# A helical minibinder against an archaeal SCP2 domain

The starting design was a 79-residue minibinder that laid two helices against its target, an SCP2 domain-containing protein from Archaea. Structures and effects on binding alike came from computation, not experiment.

Target sequence: MVDQDLLTTIKTKLNEGGSDTLDDSLKILELYKQISSEVKGLHEEFEDMAMLDMEFLGQIIISDENNKKLWVKFKEGSVDYGDDEVENPTLIFKTSSSTFTGILFGQIEISSAHEAGDVSFDGKGEELMDFQAITSIINDFIQNL

Starting design: MKKLSPEEKVKQISQAVRNYENVMSFLDRNFEKAVERVEREPGSEKALEDLVMKSDIIANMAGRKTRQFVERIKEILAA

Structure prediction before any mutation:
């Protein structure tokens, strides 16, 4: 079951100007996980992403939290995340807590942040854009619930 | 809802356009992967079935994202 207080909180922030705190990044990732796991095969957006083989495994390093390591995985329409180092990430990127949160909430466009030096990454730029495209699709779904 | 200055409206429209472009580019890349599979595997019934299925899914998703983009622009202009 999706936590309704969490859904309301995140939906409001997506509609009203986003967020810049790491805690809110973790909350929106938790919402992604709950929605994707609770509604398997029932919501067209997630079914479509699974059928297109949209996939991502990112290692994120939060520079202003003592290089805290997070991971985010998207596969077969499901989102998972954690606070560990992962093996064989498709992308590794390093950023601040406020920039990471702004990217997740759609307040910060990734290519602009990279040009400004607010994101550094190991991998091709296409993979970084794929992360933003996937989160944008899910955020639009959340906003329309 | 706050009133937006013309400069704030331009900024938000620019962000919406870049987001829309990123999603459409991503869908186009996924379509191209299915086409490339058919080219690599000529005569494969499974590759053809994959292309047909993904074409339909991509078309439907693109339509949804385009409508959402238009509504977002209307919302910004009315703010």
């Amino acid at each position: 079951m999706v936590d309704q207080d969490l859904l309301t909180t995140i939906k409001t922030k997506l509609n009203e100007g986003g967020s810049d705190t790491l805690d809110d990044s973790l909350k929106i990732l938790e919402l992604y996980k709950q929605i994707s796991s609770e509604v398997k095969g029932l919501h067209e957006e997630f079914e479509d992403m699974a059928m297109l083989d949209m996939e991502f495994l990112g290692q994120i390093i939060i520079s202003d939290e003592n290089n805290k390591k997070l991971w985010v995985k998207f596969k077969e329409g499901s989102v998972d995340y954690g606070d560990d180092e992962v093996e064989n990430p498709t992308l590794i990127f390093k950023t601040s807590s406020s920039t990471f949160t702004g990217i997740l909430f759609g307040q910060i466009e990734i290519s602009s942040a990279h040009e400004a030096g607010d994101v550094s990454f190991d991998g091709k730029g296409e993979e970084l854009m794929d992360f933003q495209a996937i989160t944008s699709i899910i955020n639009d779904f959340i906003q329309n619930l | 809802m706050k009133k937006l200055s013309p400069e704030e409206k331009v900024k938000q429209i620019s962000q919406a356009v870049r987001n829309y472009e990123n999603v459409m580019s991503f869908l186009d890349r996924n379509f191209e992967k299915a086409v490339e599979r058919v080219e690599r595997e000529p005569g494969s019934e499974k590759a053809l079935e994959d292309l047909v299925m993904k074409s339909d899914i991509i078309a439907n998703m693109a339509g949804r994202k385009t409508r959402q983009f238009v509504e977002r622009i209307k919302e910004i202009l009315a703010a």

On the binder's first helix, Val23 rested on target Ile137, and Phe26 on target Met54, Asp130, Ala133 and Ile134. On the second, Ile57 and Ile58 covered target Leu52, while Lys54, Arg64 and Lys65 paired with acidic side chains. Below, swapped residues are always the binder's, and their contact partners the target's.

## 1. Positions 57 and 68

This mutant had glycine in place of Ile57, which packed on target Asp48, Met51 and Leu52, and lysine in place of Gln68, which touched Asp140. The predicted call was much weaker binding than the start. No reliable pose emerged. Glycine removes packing and loosens helices, making it a plausible but unisolated cause.

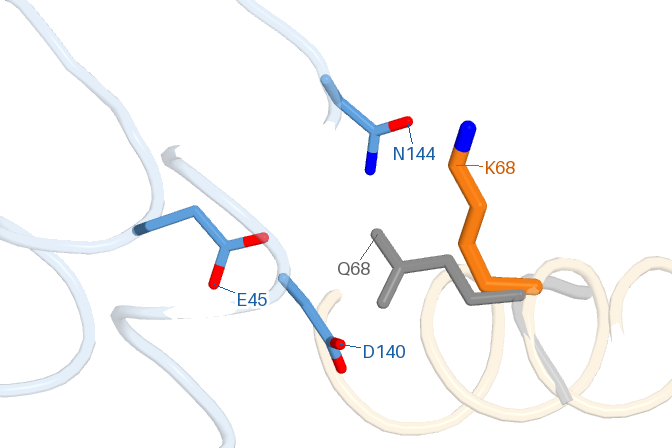
Lysine in place of Gln68, overlaid on the earlier pose by target Glu45, Asp140 and Asn144, with old side chains gray, new ones orange and target residues blue. In every panel, a dashed line is a polar contact in that particular model; some don't hold up in repeat predictions, and the text doesn't count them.

## 2. Positions 18 and 23

Serine went in place of Arg18, which lay against target Glu109, and alanine in place of Val23, which lay against Ile137. Predicted binding headed sharply downward. The binder could not be placed confidently, perhaps because both shorter side chains left gaps.

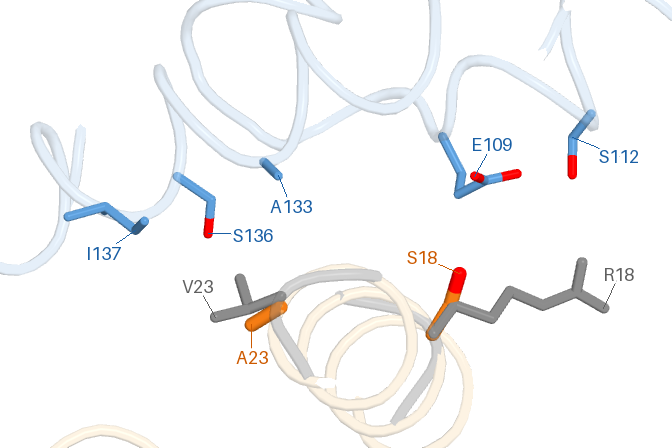
Ser18 and Ala23 overlaid on the earlier pose, with target Glu109 and Ile137.

## 3. Positions 22 and 27

Aspartate stood in place of Asn22, hydrogen-bonded to target Glu109, and phenylalanine in place of Leu27, which grazed Leu52 and Met54. What the pair did was greatly reduce modelled binding. The pose shifted, Phe27 found no lasting partner, and Asp22 sat near Glu109, suggesting that repulsion had replaced a hydrogen bond.

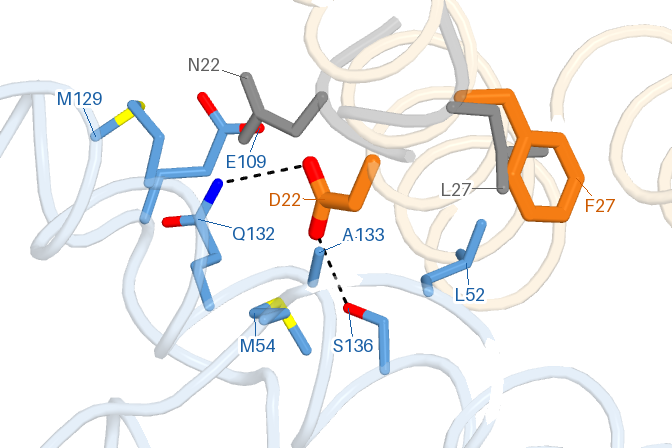
Asp22 and Phe27 with target Glu109, Leu52 and Met54.

## 4. Positions 54 and 63

The swaps were arginine in place of Lys54, which packed on target Leu52 and salt-bridged Asp53, and alanine in place of Gly63, which had no regular partner. The prediction was enhanced binding, and this mutant became the running best. Arg54 kept both contacts and added a hydrogen bond to Leu52's backbone, while the first helix gained contacts too. Alanine may have steadied the second helix, but neither swap was tested alone.

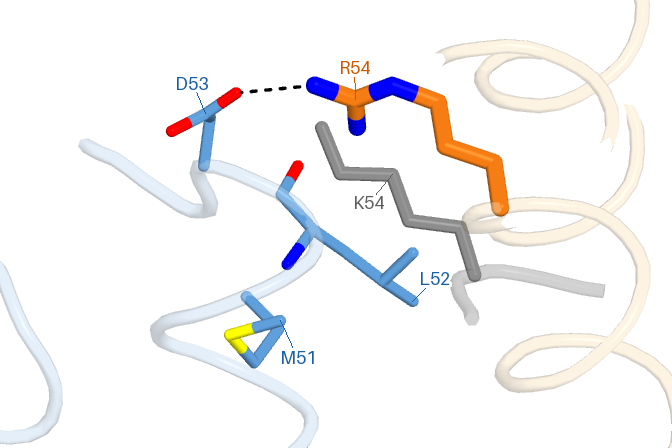
Arginine in place of Lys54, with target Met51, Leu52 and Asp53.

## 5. Positions 27, 54, 61 and 64

Alanine went in place of Leu27, aspartate in place of Arg54, tyrosine in place of Met61 and methionine in place of Arg64. Leu27 had brushed target Leu52 and Met61 had touched Ile137; Arg54 had held Leu52 and Asp53, and Arg64 had bridged Glu44, Glu45 and Asp48. Computed binding fell far below the running best. No dependable pose remained, possibly because removing two positive charges and adding a negative one ill suited this acidic surface.

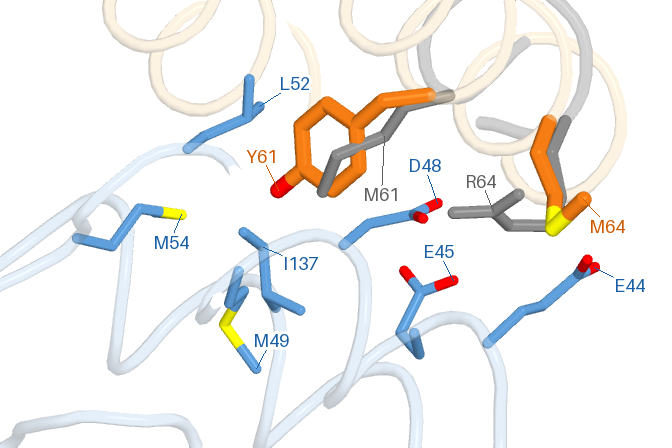
Tyr61 and Met64 overlaid on the earlier pose, with target Glu44, Glu45, Asp48 and Ile137.

## 6. Positions 33 and 65

This mutant carried phenylalanine in place of Lys33, salt-bridged to target Glu126, and arginine in place of Lys65, bridged to Glu45 and Asp140. Predicted binding stayed about where it was, and so did the running best. Arg65 kept both bridges, while Phe33 made no consistent contact, suggesting that the Glu126 bridge was dispensable here.

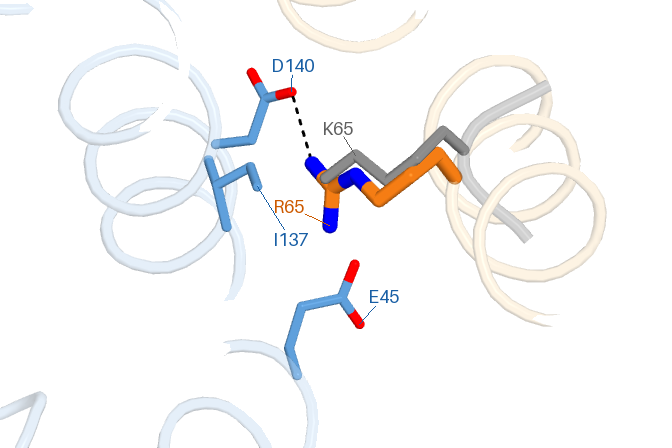
Arginine in place of Lys65, with target Glu45, Ile137 and Asp140.

## 7. Positions 57 and 61

Leucine stood in place of Ile57, which covered target Asp48, Met51 and Leu52, and tryptophan in place of Met61, which touched Ile137. The predicted call was reduced binding. Leu57 kept the same partners, and Trp61 hydrogen-bonded to Glu45 and packed broadly, though binder Met53 lost target Met51. These contacts did not explain the decline.

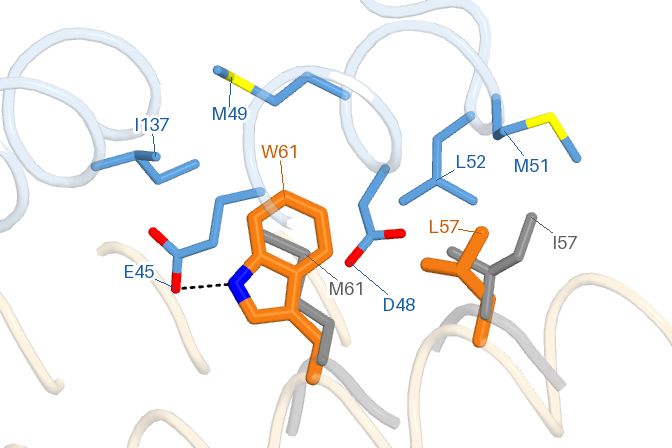
Leu57 and Trp61 with target Glu45, Asp48, Met49, Leu52 and Ile137.

## 8. Positions 15, 33, 54 and 64

Asparagine went in place of Gln15, which bonded to target Phe105's backbone. Alongside came methionine in place of Lys33, glutamate in place of Arg54 and leucine in place of Arg64, which had bridged Glu126, Asp53 and the Glu44/Glu45/Asp48 cluster respectively. Expected binding moved steeply downward. Asn15 only skimmed Leu14 and Gly17, and the other three disengaged. Lost charge pairing was the likely reason.

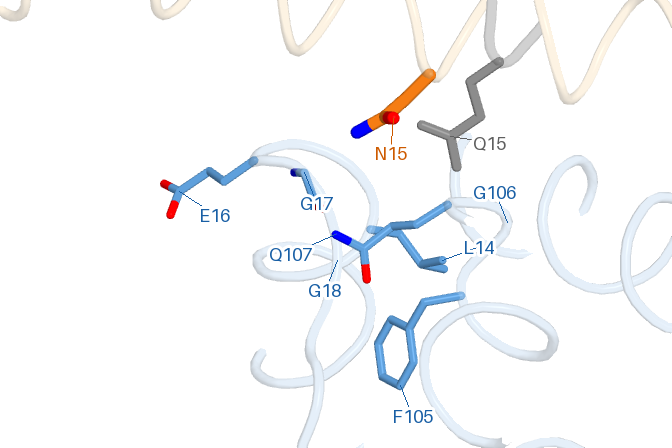
Asparagine in place of Gln15, with target Leu14, Gly17 and Phe105.

## 9. Positions 2 and 33

The swaps were arginine in place of Lys2, a loop residue without a stable partner, and leucine in place of Lys33, bridged to target Glu126. Together they greatly reduced predicted binding. Neither new residue engaged the target, binder Val23 left Ile137, and binder Phe26 changed partners. The lost bridge alone was a poor explanation, since mutant 6 had tolerated losing it.

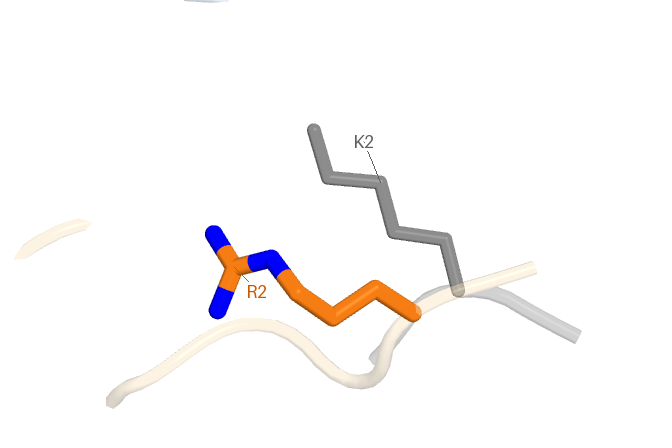
Arginine in place of Lys2, with the old binder overlaid on the new pose and no target residue close enough to draw.

## 10. Positions 30 and 53

This mutant had arginine in place of Asn30, which packed on target Leu52 and bonded to its backbone, and glutamate in place of Met53, which touched Met51. The computed verdict was stronger binding, making it the running best. Arg30 kept the Leu52 contacts and added salt bridges to Glu126 and Asp130, while Glu53 made no lasting contact. The bridges probably helped, though the swaps were not separated.

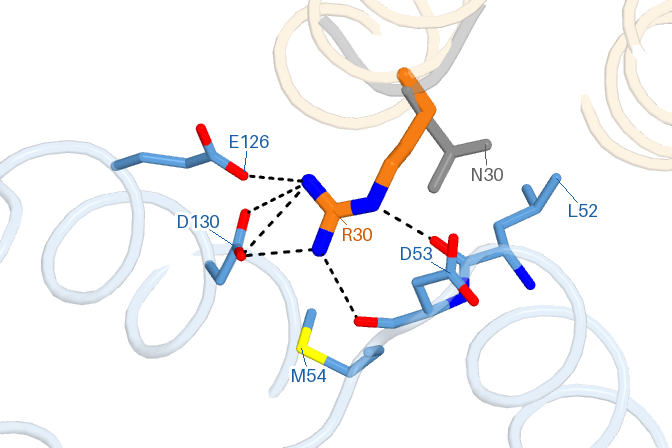
Arginine in place of Asn30, with target Leu52, Glu126 and Asp130.

## 11. Positions 18 and 22

Tyrosine went in place of Arg18, which bridged target Glu109 and bonded to Gly106's backbone. Glycine went in place of Asn22, which hydrogen-bonded to Glu109 and Ser136. The predicted direction was downward. Tyr18 packed on Gly106 and Glu109 and bonded to Ile108's backbone, but Gly22 hardly reached the target. Losing both polar links to Glu109 may have been the cost.

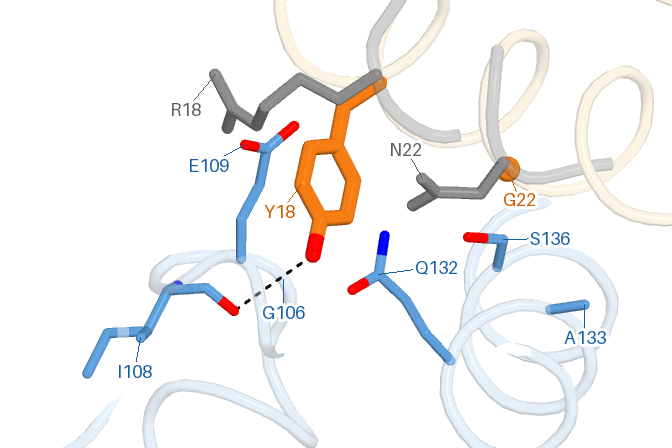
Tyr18 and Gly22 with target Gly106, Ile108, Glu109 and Ser136.

## 12. Positions 22, 29, 65 and 75

Serine stood in place of Asn22, leucine in place of Arg29, tyrosine in place of Lys65 and glycine in place of Glu75. Asn22 had bonded to target Glu109 and Ser136, Arg29 had bridged Asp130, Lys65 had bridged Glu45, and Glu75 had grazed Asn144. The set lowered modelled binding. Ser22 bonded to Ala133's backbone, Leu29 packed on Glu126 and Met129, Tyr65 reached Ile137 and Asp140, and Gly75 made no contact. These gains apparently could not offset the lost salt bridges.

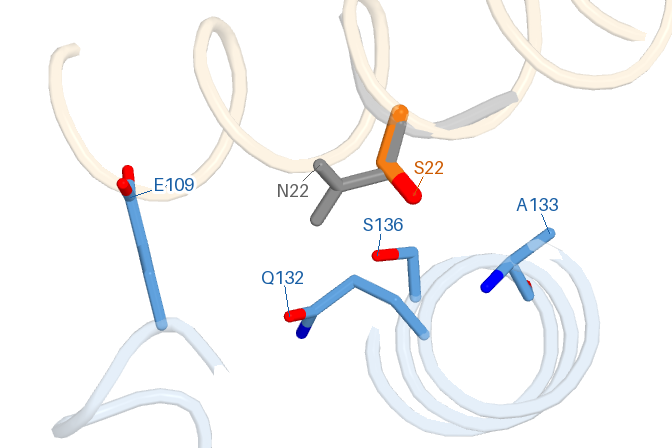
Serine in place of Asn22, with target Glu109, Ala133 and Ser136.

## 13. Positions 46 and 54

The swaps were glutamate in place of Lys46, which had no regular partner, and lysine in place of Arg54, which held target Leu52 and Asp53. The prediction was essentially unchanged binding, and the running best stood. Glu46 stayed unengaged and Lys54 kept both contacts, so either basic residue seemed to serve at 54.

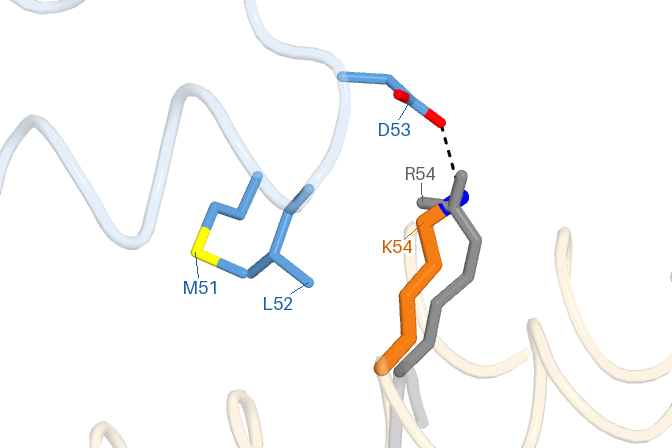
Lysine in place of Arg54, with target Met51, Leu52 and Asp53.

## 14. Positions 30 and 54

Lysine went in place of Arg30, which linked target Leu52, Glu126 and Asp130, and glutamine in place of Arg54, which held Leu52 and Asp53. Computed binding dropped steeply, and no trustworthy pose was found. Glutamine could not form the Asp53 salt bridge, and lysine may have lacked arginine's reach.

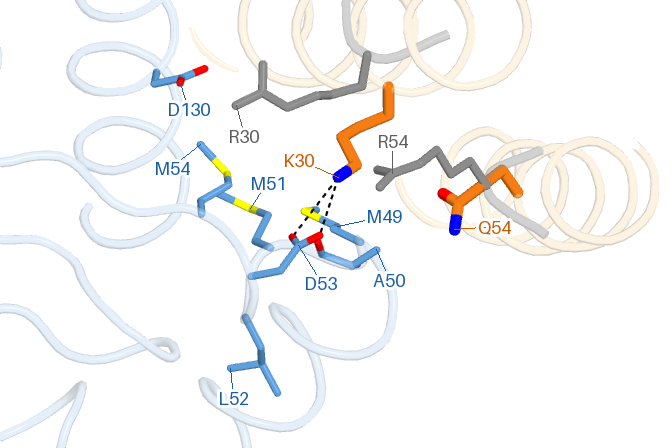
Lys30 and Gln54 with target Leu52, Asp53 and Asp130.

## 15. Positions 5 and 69

This mutant had threonine in place of Ser5 and leucine in place of Phe69, neither of which had steadily touched the target. The pair left predicted binding about as it was and was not kept. Both new residues stayed off the interface, which probably explained the tolerance.

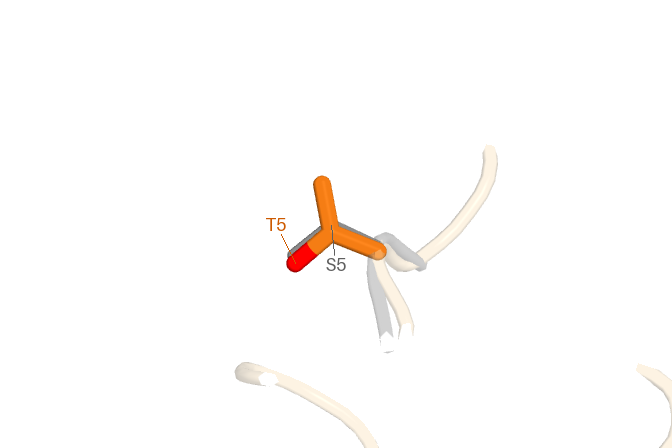
Threonine in place of Ser5, with no target residue close enough to draw.

## 16. Positions 54, 61, 65 and 68

Lysine stood in place of Arg54, arginine in place of both Met61 and Lys65, and phenylalanine in place of Gln68. Arg54 had held target Leu52 and Asp53, Met61 had touched Met49, and Lys65 and Gln68 had engaged Glu45. The predicted call was enhanced binding, and this mutant became the running best. Lys54 kept its partners, Arg61 bridged Asp48, Arg65 bridged Glu45 and Asp140, and Phe68 packed on Asp140 and Asn144. Binder Arg64 gave up its bridges to Glu45 and Asp48. The swaps at 54 and 65 had appeared in neutral mutants, hinting that Arg61 or Phe68 mattered more.

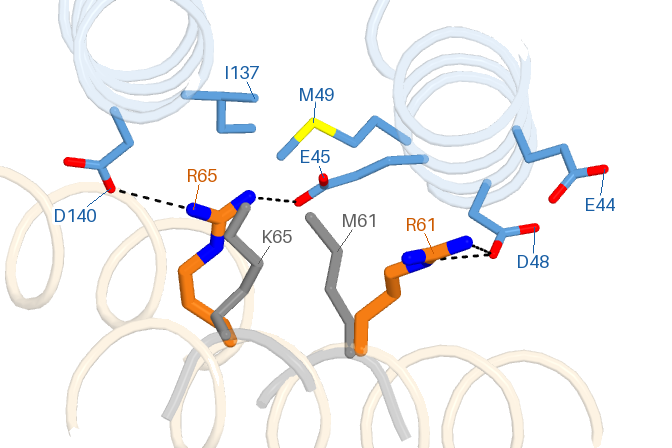
Arg61 and Arg65 with target Glu45, Asp48 and Asp140.

## 17. Positions 30 and 54

Tyrosine went in place of Arg30, which held target Leu52 and bridged Glu126 and Asp130, and arginine in place of Lys54, which held Leu52 and Asp53. Expected binding went sharply downward. Tyr30 packed on Leu52 and Met54 and hydrogen-bonded to Asp130, but lost both bridges and the backbone bond. Arg54 kept its partners and had been tolerated before, so tyrosine was the likelier cause.

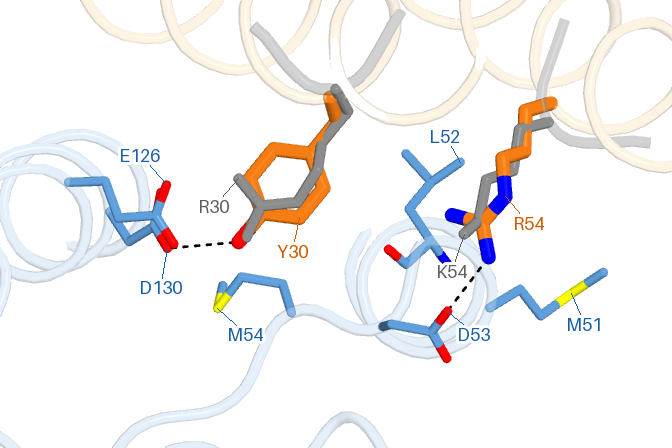
Tyr30 and Arg54 with target Leu52, Asp53, Glu126 and Asp130.

## What this target wants

The overall best was mutant 16, with a confidently modelled interface and far better predicted binding than the start. It differed from the start by Arg30, Glu53, Arg61, Ala63, Arg65 and Phe68.

Final design: MKKLSPEEKVKQISQAVRNYENVMSFLDRRFEKAVERVEREPGSEKALEDLVEKSDIIANRAARRTRFFVERIKEILAA

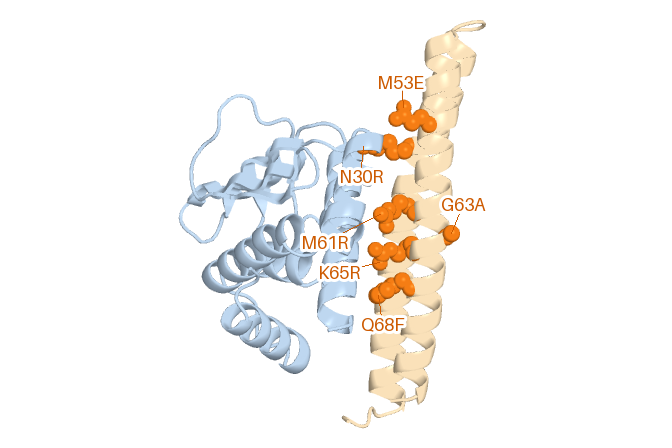
The final complex, with the target pale blue, the binder pale orange and side chains changed from the start as orange spheres.

The predictions favored a hydrophobic centre ringed by positive charge. Binder Val23, Phe26, Ile57 and Ile58 covered the target's Met49, Met51, Leu52, Met54 and Ile137. Around them, the preferred designs had arginine at 30 for target Glu126 and Asp130, lysine or arginine at 54 for Asp53, and basic residues at 18, 29, 61 and 65 facing other acids. Binder Asn19 and Asn22 supplied hydrogen bonds around target Ser136, and Phe68 added packing at the edge.

The predictions disfavored mutants that shrank binder positions 23 or 57, replaced Asn22 or Arg30, or removed the positive charge at 54, although all of these came with other swaps. Extra aromatic contact alone did not guarantee a predicted gain.